# Refining a minibinder against a prolyl 4-hydroxylase domain protein

A glutamine on a short strand marks one end of this binding site, which continues through a loop to a helix dotted with lysines and leucines. The target is a prolyl 4-hydroxylase alpha subunit Fe(2+) 2OG dioxygenase domain-containing protein from Candidatus Pelagibacterales, and the binder is a 63-residue minibinder. All structures and binding effects described here are computed, not measured.

Target sequence: MKTIDNFLDQKIFNKILSVILEAKFPWNFVNGKSKLQDGDFQFTHLFVDDGGQIVSPYYKIILPILKKIDPKSTYRVKANLTTKKEINKKSLMHVDTNLENIKTAVFYCNDNNGSTLFQNGKKVTSKANRIVIFDGHQKHCGVDCTDENIRVVINFNFYEK

Starting binder: HLSPERKEQIKILKVQINELGARFLELERIIDATSSKEVASSAEAELDRITEQIAVLLAEKNA

Folding the sequences together gives this model.
């Protein structure tokens, strides 16, 4: 597991953040967080679908992140937005995909007291312009924030060179 | 269900979209490496055209 602060140049990061928070940026409502109709919800934006298929006209905005990760190939890129909770609510422990040798990265878009919690007890707090990179077989979950209206991350599943 | 022709068209569109996406990374490398304002400006204009092309091809694929 590798955590990097100030991952992007600040002007580049600010541009990405401004685009994804604009009123016209398409967030899809999902009626469920860990599983469909589980009494929770979230919002998503799929940039790259399973198998590396570009599916968003906004694909350009995540290129600075991909350029710095420098993967052999990209499998999936998805943004998640969760709303403020009364407690730091945990979602279900999971892996993003069961593909062999795949890596996962979580790029944090805003400061908040939410986090990514790993099955081994390690925790990465949400901090703007931070990335964490880890083996795709490591189970993890999102932890909702209580101190900001939203928690926004961009998830990457990819193969290393 | 989709016709065989429509399935083939979608397959071609997916390939075209991803080829355009790969050109983004190539053009960004050119921009980073060049000292020529003319080369950088030409590459930036091509990035803008590719952004529009991807949006058009996505609309066609999803029609």
């Amino acid at each position: 597991m590798k955590t990097i602060d100030n991952f992007l140049d600040q002007k580049i990061f600010n541009k990405i953040l401004s685009v994804i928070l604009e009123a016209k940026f398409p967030w899809n409502f999902v009626n469920g967080k860990s599983k469909l109709q589980d009494g929770d919800f979230q919002f998503t934006h799929l940039f790259v679908d399973d198998g590396g298929q570009i599916v968003s006209p906004y694909y350009k905005i995540i290129l600075p992140i991909l350029k710095k990760i420098d993967p052999k190939s990209t499998y999936r890129v998805k943004a998640n937005l969760t709303t403020k909770k009364e407690i730091n609510k945990k979602s279900l422990m999971h892996v993003d995909t069961n593909l062999e040798n795949i890596k996962t990265a979580v790029f944090y878009c805003n400061d908040n007291n939410g986090s990514t919690l790993f099955q081994n007890g390690k925790k990465v707090t949400s901090k703007a312009n931070r990335i964490v990179i880890f083996d795709g077989h490591q189970k993890h979950c999102g932890v909702d924030c209580t101190d900001e209206n939203i928690r926004v991350v961009i998830n990457f599943n990819f193969y290393e060179k | 269900h989709l016709s065989p022709e429509r399935k083939e068209q979608i397959k071609i569109l997916k390939v075209q979209i991803n080829e355009l996406g790969a050109r983004f990374l190539e053009l960004e490398r050119i921009i980073d490496a060049t000292s020529s304002k003319e080369v950088a400006s030409s590459a930036e204009a091509e990035l803008d055209r590719i952004t529009e092309q991807i949006a058009v091809l996505l609309a066609e694929k999803n029609a």

Each mutant is built on the best design so far and compared with it. Mutations always refer to the binder.

## 1. L58Y

L58, on the binder's second helix, rests against the target's loop residues V55, S56 and P57. Changing it to tyrosine leaves the predicted hold on the target far looser.

The mutant has no reliably modelled binding position. The loop may lack room for a large, rigid ring with a polar tip. Leucine stays.

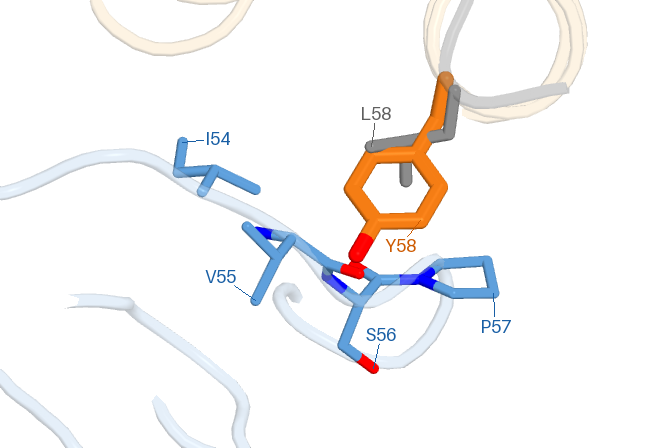
L58Y laid onto the earlier design's pose beside target residues I54, V55, S56 and P57, with the old side chain gray, the new one orange and the target's residues blue. Here and below, any dashes link polar atoms that lie close in one sampled model; the discussion ignores those that don't recur across predictions.

## 2. N18V

N18, on the binder's first helix, hydrogen bonds to the backbone of target residues G52 and I54, and both bonds to and leans on Q53. Valine here is predicted to be a large regression.

No convincing complex emerges. An asparagine amide can both donate and accept hydrogen bonds, which suits an exposed strand edge. Valine's side chain does neither, the likely cause of the loss. The mutation is dropped.

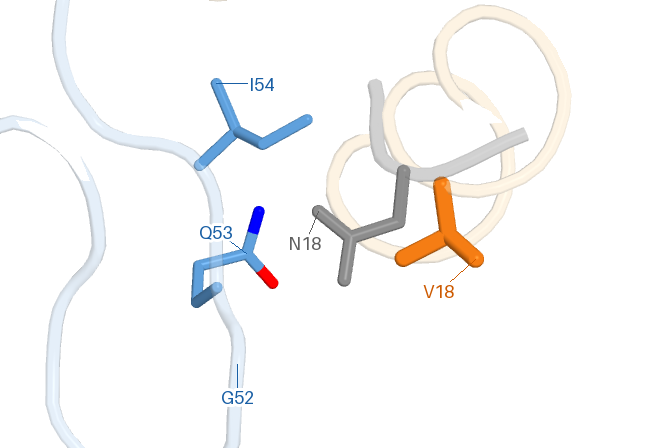
N18V superimposed on the earlier design's pose, with target residues G52, Q53 and I54.

## 3. K14H

One turn away, binder K14 lies against the target's Q53 and shares a hydrogen bond with it that involves the backbone. The takeaway for K14H is that predicted binding deteriorates sharply.

Again the binder's placement is uncertain. A short, stiff imidazole probably cannot lie along Q53 as a flexible lysine does. K14 is retained.

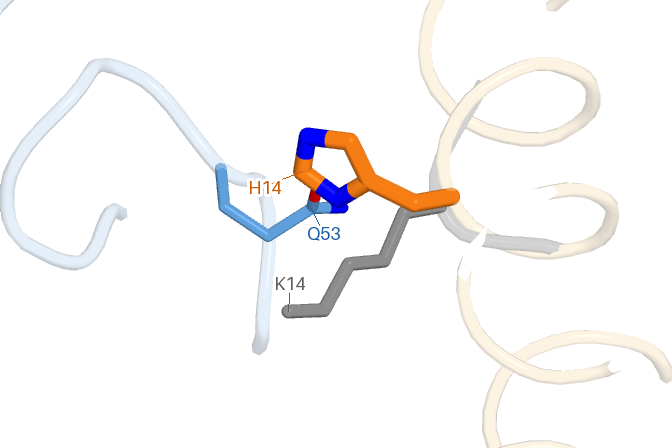
K14H placed on the earlier design's pose, next to target Q53.

## 4. L47I

L47, on the binder's second helix, has no consistent contact with the target. With isoleucine, the computed interface is better than that of the best design so far.

I47 only grazes the target's K60, but the first helix gains two salt bridges: binder E28 to target K67, and binder R29 to target D70. R29 also comes near the like-charged target K161. Moving the side chain's branch closer to the backbone may subtly reseat the helices, so the benefit is probably indirect. L47I is carried forward.

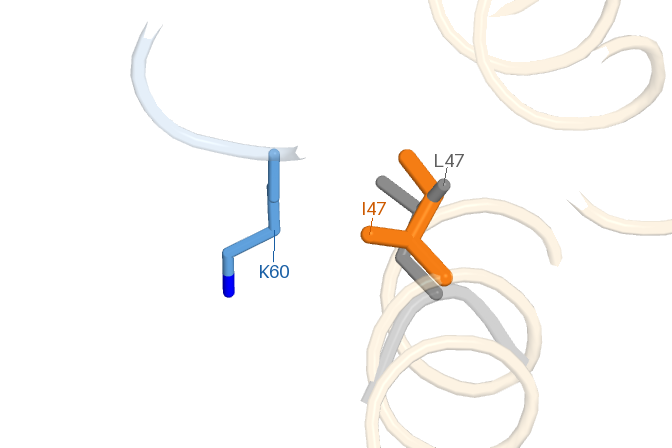
L47I and target residue K60.

## 5. L58S

Binder L58 still covers the target's V55, S56 and P57. Serine in its place sends predicted binding steeply downward.

This mutant cannot be placed on the target with confidence. Serine is small and polar, and presumably leaves the valine and proline uncovered. Together with the tyrosine result, this suggests that the loop prefers a medium-sized aliphatic partner. Leucine remains.

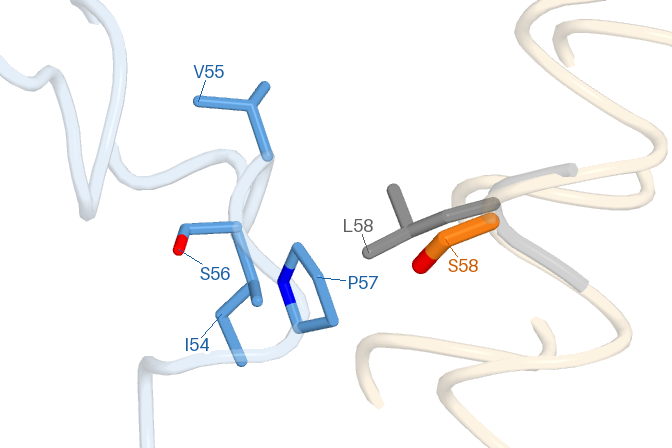
L58S laid onto the earlier design's pose, with target residues I54, V55, S56 and P57.

## 6. D32Y

D32, late in the binder's first helix, forms a salt bridge with the target's K67. Under D32Y, predicted affinity falls a long way.

No dependable pose is found. Tyrosine removes the negative charge facing the lysine and adds bulk, and either could be responsible. The aspartate is kept.

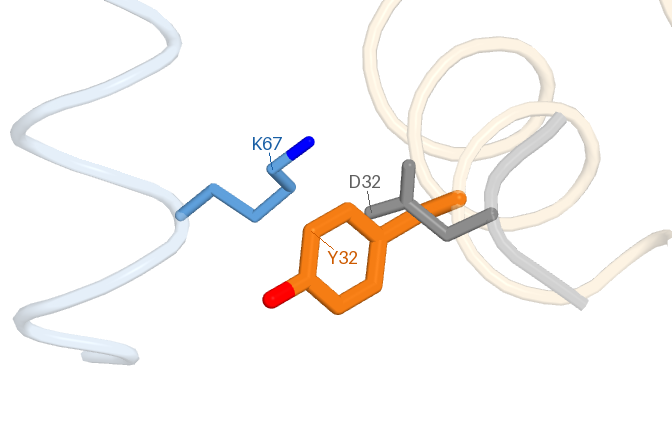
D32Y superimposed on the earlier design's pose, near target K67.

## 7. N18H

Binder N18 ties down the target's G52, Q53 and I54 with hydrogen bonds. Histidine leaves the modelled grip much weaker than in the best design so far.

H18 just brushes G52. Binder K14 also loses its hydrogen bond to target Q53, and binder L25 comes away from target L63. Histidine can form hydrogen bonds, so polarity alone seems insufficient: the strand appears to need asparagine's particular reach and geometry. N18H is discarded.

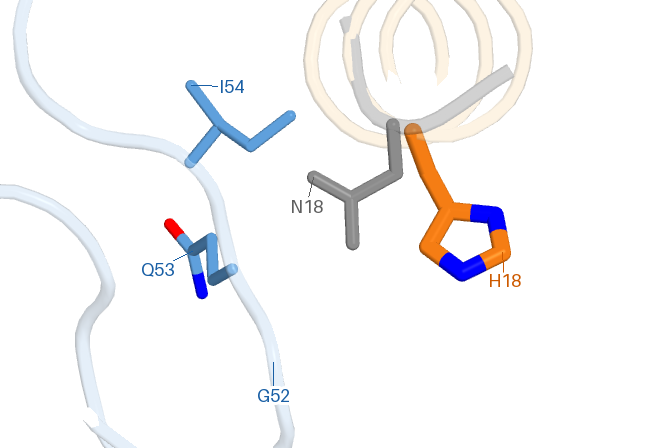
N18H with target residues G52, Q53 and I54.

## 8. V39I and T51S

Both positions lie on the binder's second helix. V39 makes no lasting target contact, while T51 lightly touches the target's P57 and K60. The pair is a predicted improvement.

I39 stays clear of the target, and S51 settles against K60. Meanwhile, binder L25 loses its contact with target L63, and the bridge from binder R29 to target D70 opens. Removing a methyl group may let position 51 sit closer, but the contacts do not clearly explain the gain, and neither mutation can be credited alone. Both are carried forward.

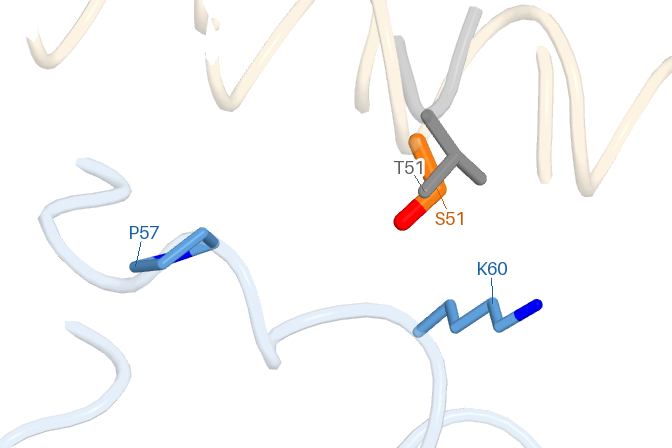
T51S with target residues P57 and K60.

## 9. F24M

F24, on the binder's first helix, presses against Y59, K60 and L63 of the target's helix. With methionine, predicted binding improves greatly.

M24 keeps K60 and L63 but gives up Y59. Its neighbor L25 now nestles against the target's L63, L66 and K67, although binder E28 loses its salt bridge to K67. A plausible reading is that the rigid ring held the helices apart, and a slimmer, flexible chain lets them close. F24M joins the best design so far.

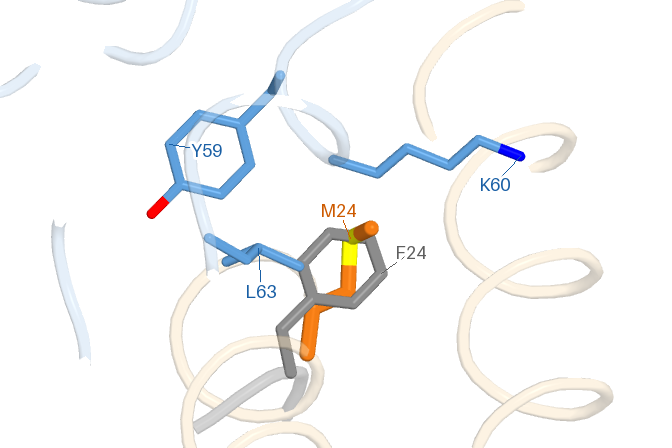
F24M with target residues Y59, K60 and L63.

## 10. E28V

Binder E28 now lies across the target's L63, P64 and K67. With valine, the computed interface is about as good as before.

V28 keeps L63 and K67 but no longer reaches P64. With its salt bridge already gone, glutamate was probably contributing mainly through its carbon atoms, which valine can largely replace. Without a gain, E28 stays.

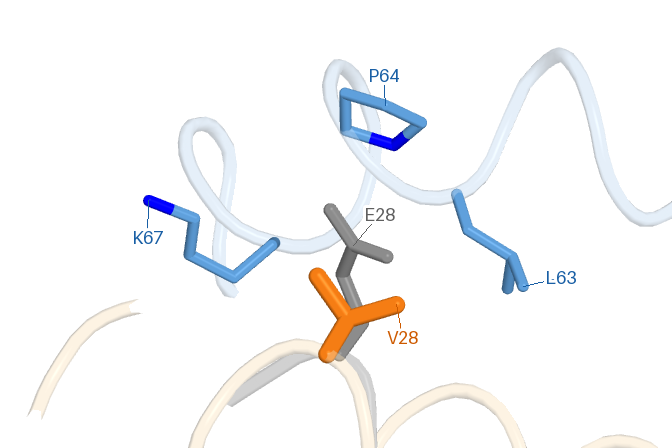
E28V with target residues L63, P64 and K67.

## 11. I17V

I17, on the binder's first helix, makes a hydrophobic contact with the target's I54. Shortening it to valine moves predicted binding in neither direction to any clear extent.

V17 still meets I54, so isoleucine's extra carbon appears dispensable. The design keeps I17.

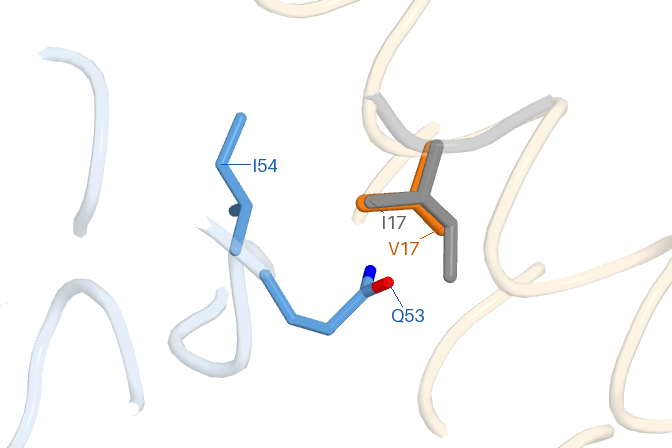
I17V with target residues Q53 and I54.

## 12. L58S

Serine is tried again at binder position 58, where leucine covers the target's V55, S56 and P57, this time in a design containing V39I, F24M and T51S. Predicted affinity moves downward.

The binder can now be placed, but S58 makes no sustained contact with the target. The drop is milder than before, perhaps because the rest of the interface compensates for the uncovered loop. Leucine is retained.

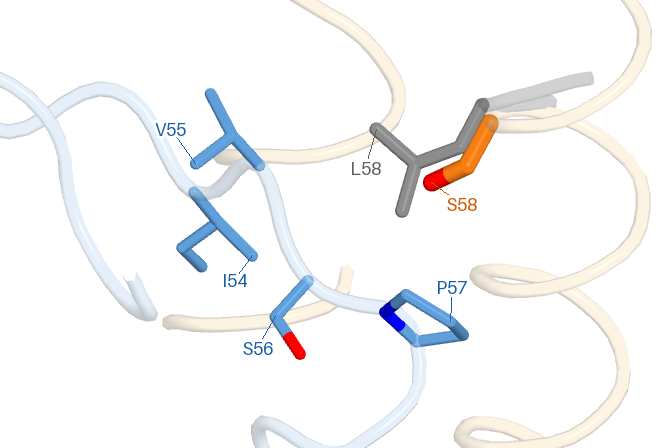
L58S with target residues I54, V55, S56 and P57.

## 13. N18H and L25F

Binder N18 hydrogen bonds to the target's G52, Q53 and I54, while binder L25 sits against L63, L66 and K67. The two mutations together leave the predicted hold looser.

F25 reaches the same target residues as leucine did. H18 has no stable contact, and binder K14 again loses its bond to Q53. Since N18H was damaging alone, it is the likelier cause, while the separate effect of L25F is unknown. Neither is adopted.

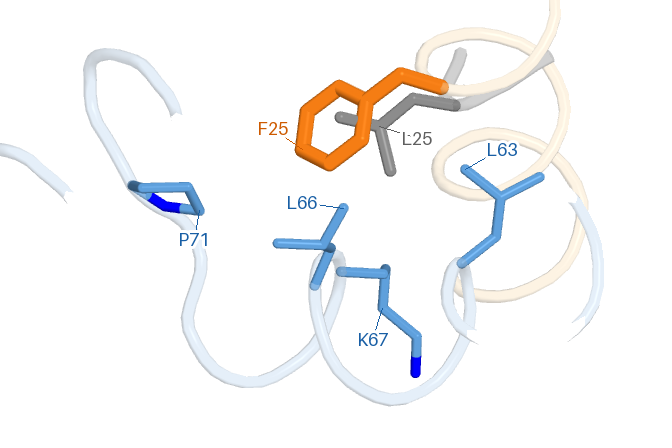
L25F with target residues L63, L66, K67 and P71.

## 14. M24E

Binder M24 touches the target's K60 and L63. Glutamate is predicted to bring essentially no change from the best design so far.

E24 keeps L63 but forms no salt bridge with K60, and binder S51 also loses touch with that lysine. Tolerance of a charged residue suggests that the earlier gain came from replacing the ring with a slender chain, more than from methionine's hydrophobicity. M24 stays.

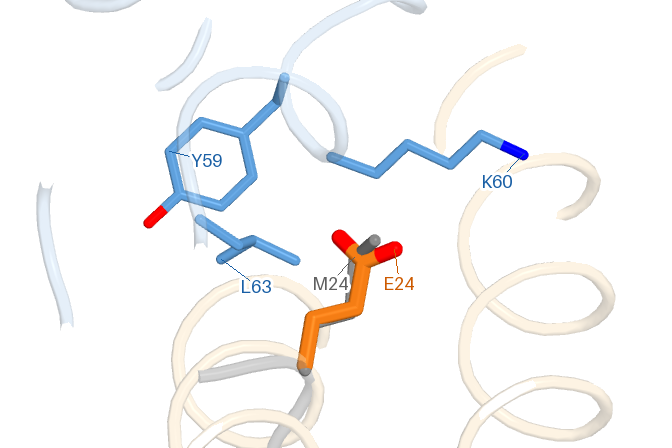
M24E with target residues Y59, K60 and L63.

## 15. N18T and S51W

Binder N18 supplies hydrogen bonds to the target's G52, Q53 and I54, and binder S51 rests on K60. With threonine and tryptophan in their places, predicted binding deteriorates severely.

T18 only skims G52 and Q53. W51 stays on K60 and adds a hydrogen bond to the backbone of target P57. Elsewhere, binder K14 loses its bond to Q53, and binder E28 leaves target P64. Losing asparagine's network fits the other results at position 18, though tryptophan's bulk may also contribute. Both mutations are dropped.

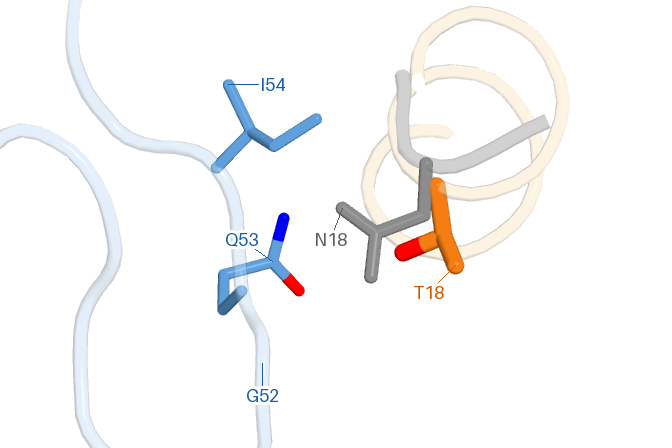
N18T with target residues G52, Q53 and I54.

## 16. E28Q

Binder E28 spans the target's L63, P64 and K67. With glutamine, its neutral counterpart, the computed interface is roughly equal to that of the best design so far.

Q28 preserves these contacts, and binder I47 picks up target L63. As with valine, the negative charge seems unnecessary here. E28 is left in place.

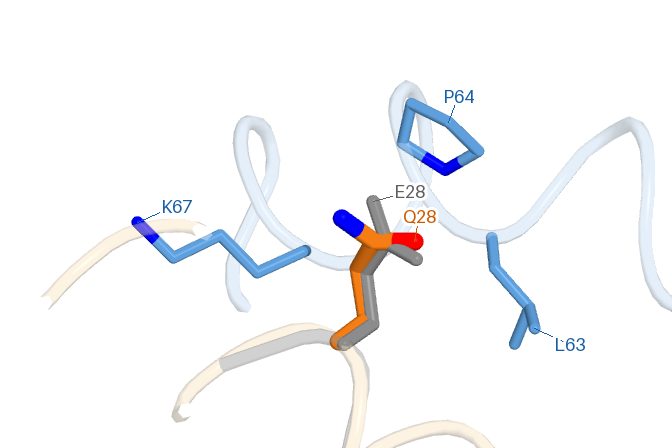
E28Q with target residues L63, P64 and K67.

## The final design

The best design overall is mutant 9, which carries F24M, V39I, L47I and T51S. It is predicted to bind far better than the start, with a confidently modelled interface.

Final binder: HLSPERKEQIKILKVQINELGARMLELERIIDATSSKEIASSAEAEIDRISEQIAVLLAEKNA

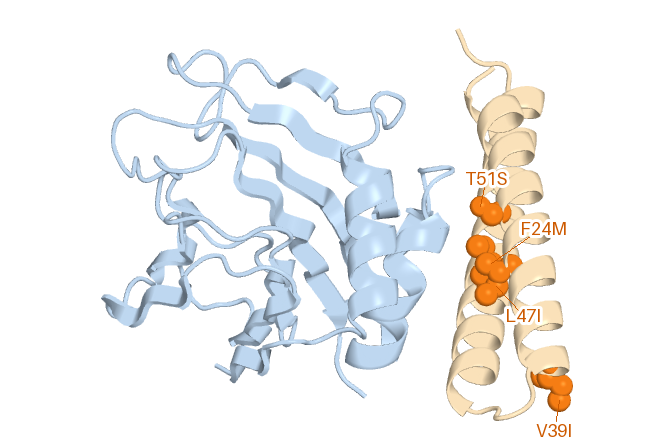
The whole final complex, with the target pale blue, the binder pale orange and the side chains that differ from the start as orange spheres.

## What this target wants from a binder

At the target's strand, the predictions favor asparagine at binder position 18, bonded to G52, Q53 and I54. K14 supports it against Q53, and either isoleucine or valine at 17 covers I54. Over the target's V55 to P57 loop, they favor leucine at 58.

Along the target's helix, they favor a slender, flexible side chain at binder position 24, with L25 against L63, L66 and K67. Position 28 accepts glutamate, glutamine or valine. Aspartate at 32 pairs with target K67. The final model also bridges binder D48 to target K60 and binder R29 to target D70, though neither binder residue was mutated. Isoleucine at 47 is favored beside K60, as is serine at 51, the latter only tested together with V39I.

The predictions argue against replacing N18, and against histidine at 14, phenylalanine at 24, tyrosine at 32, and tyrosine or serine at 58.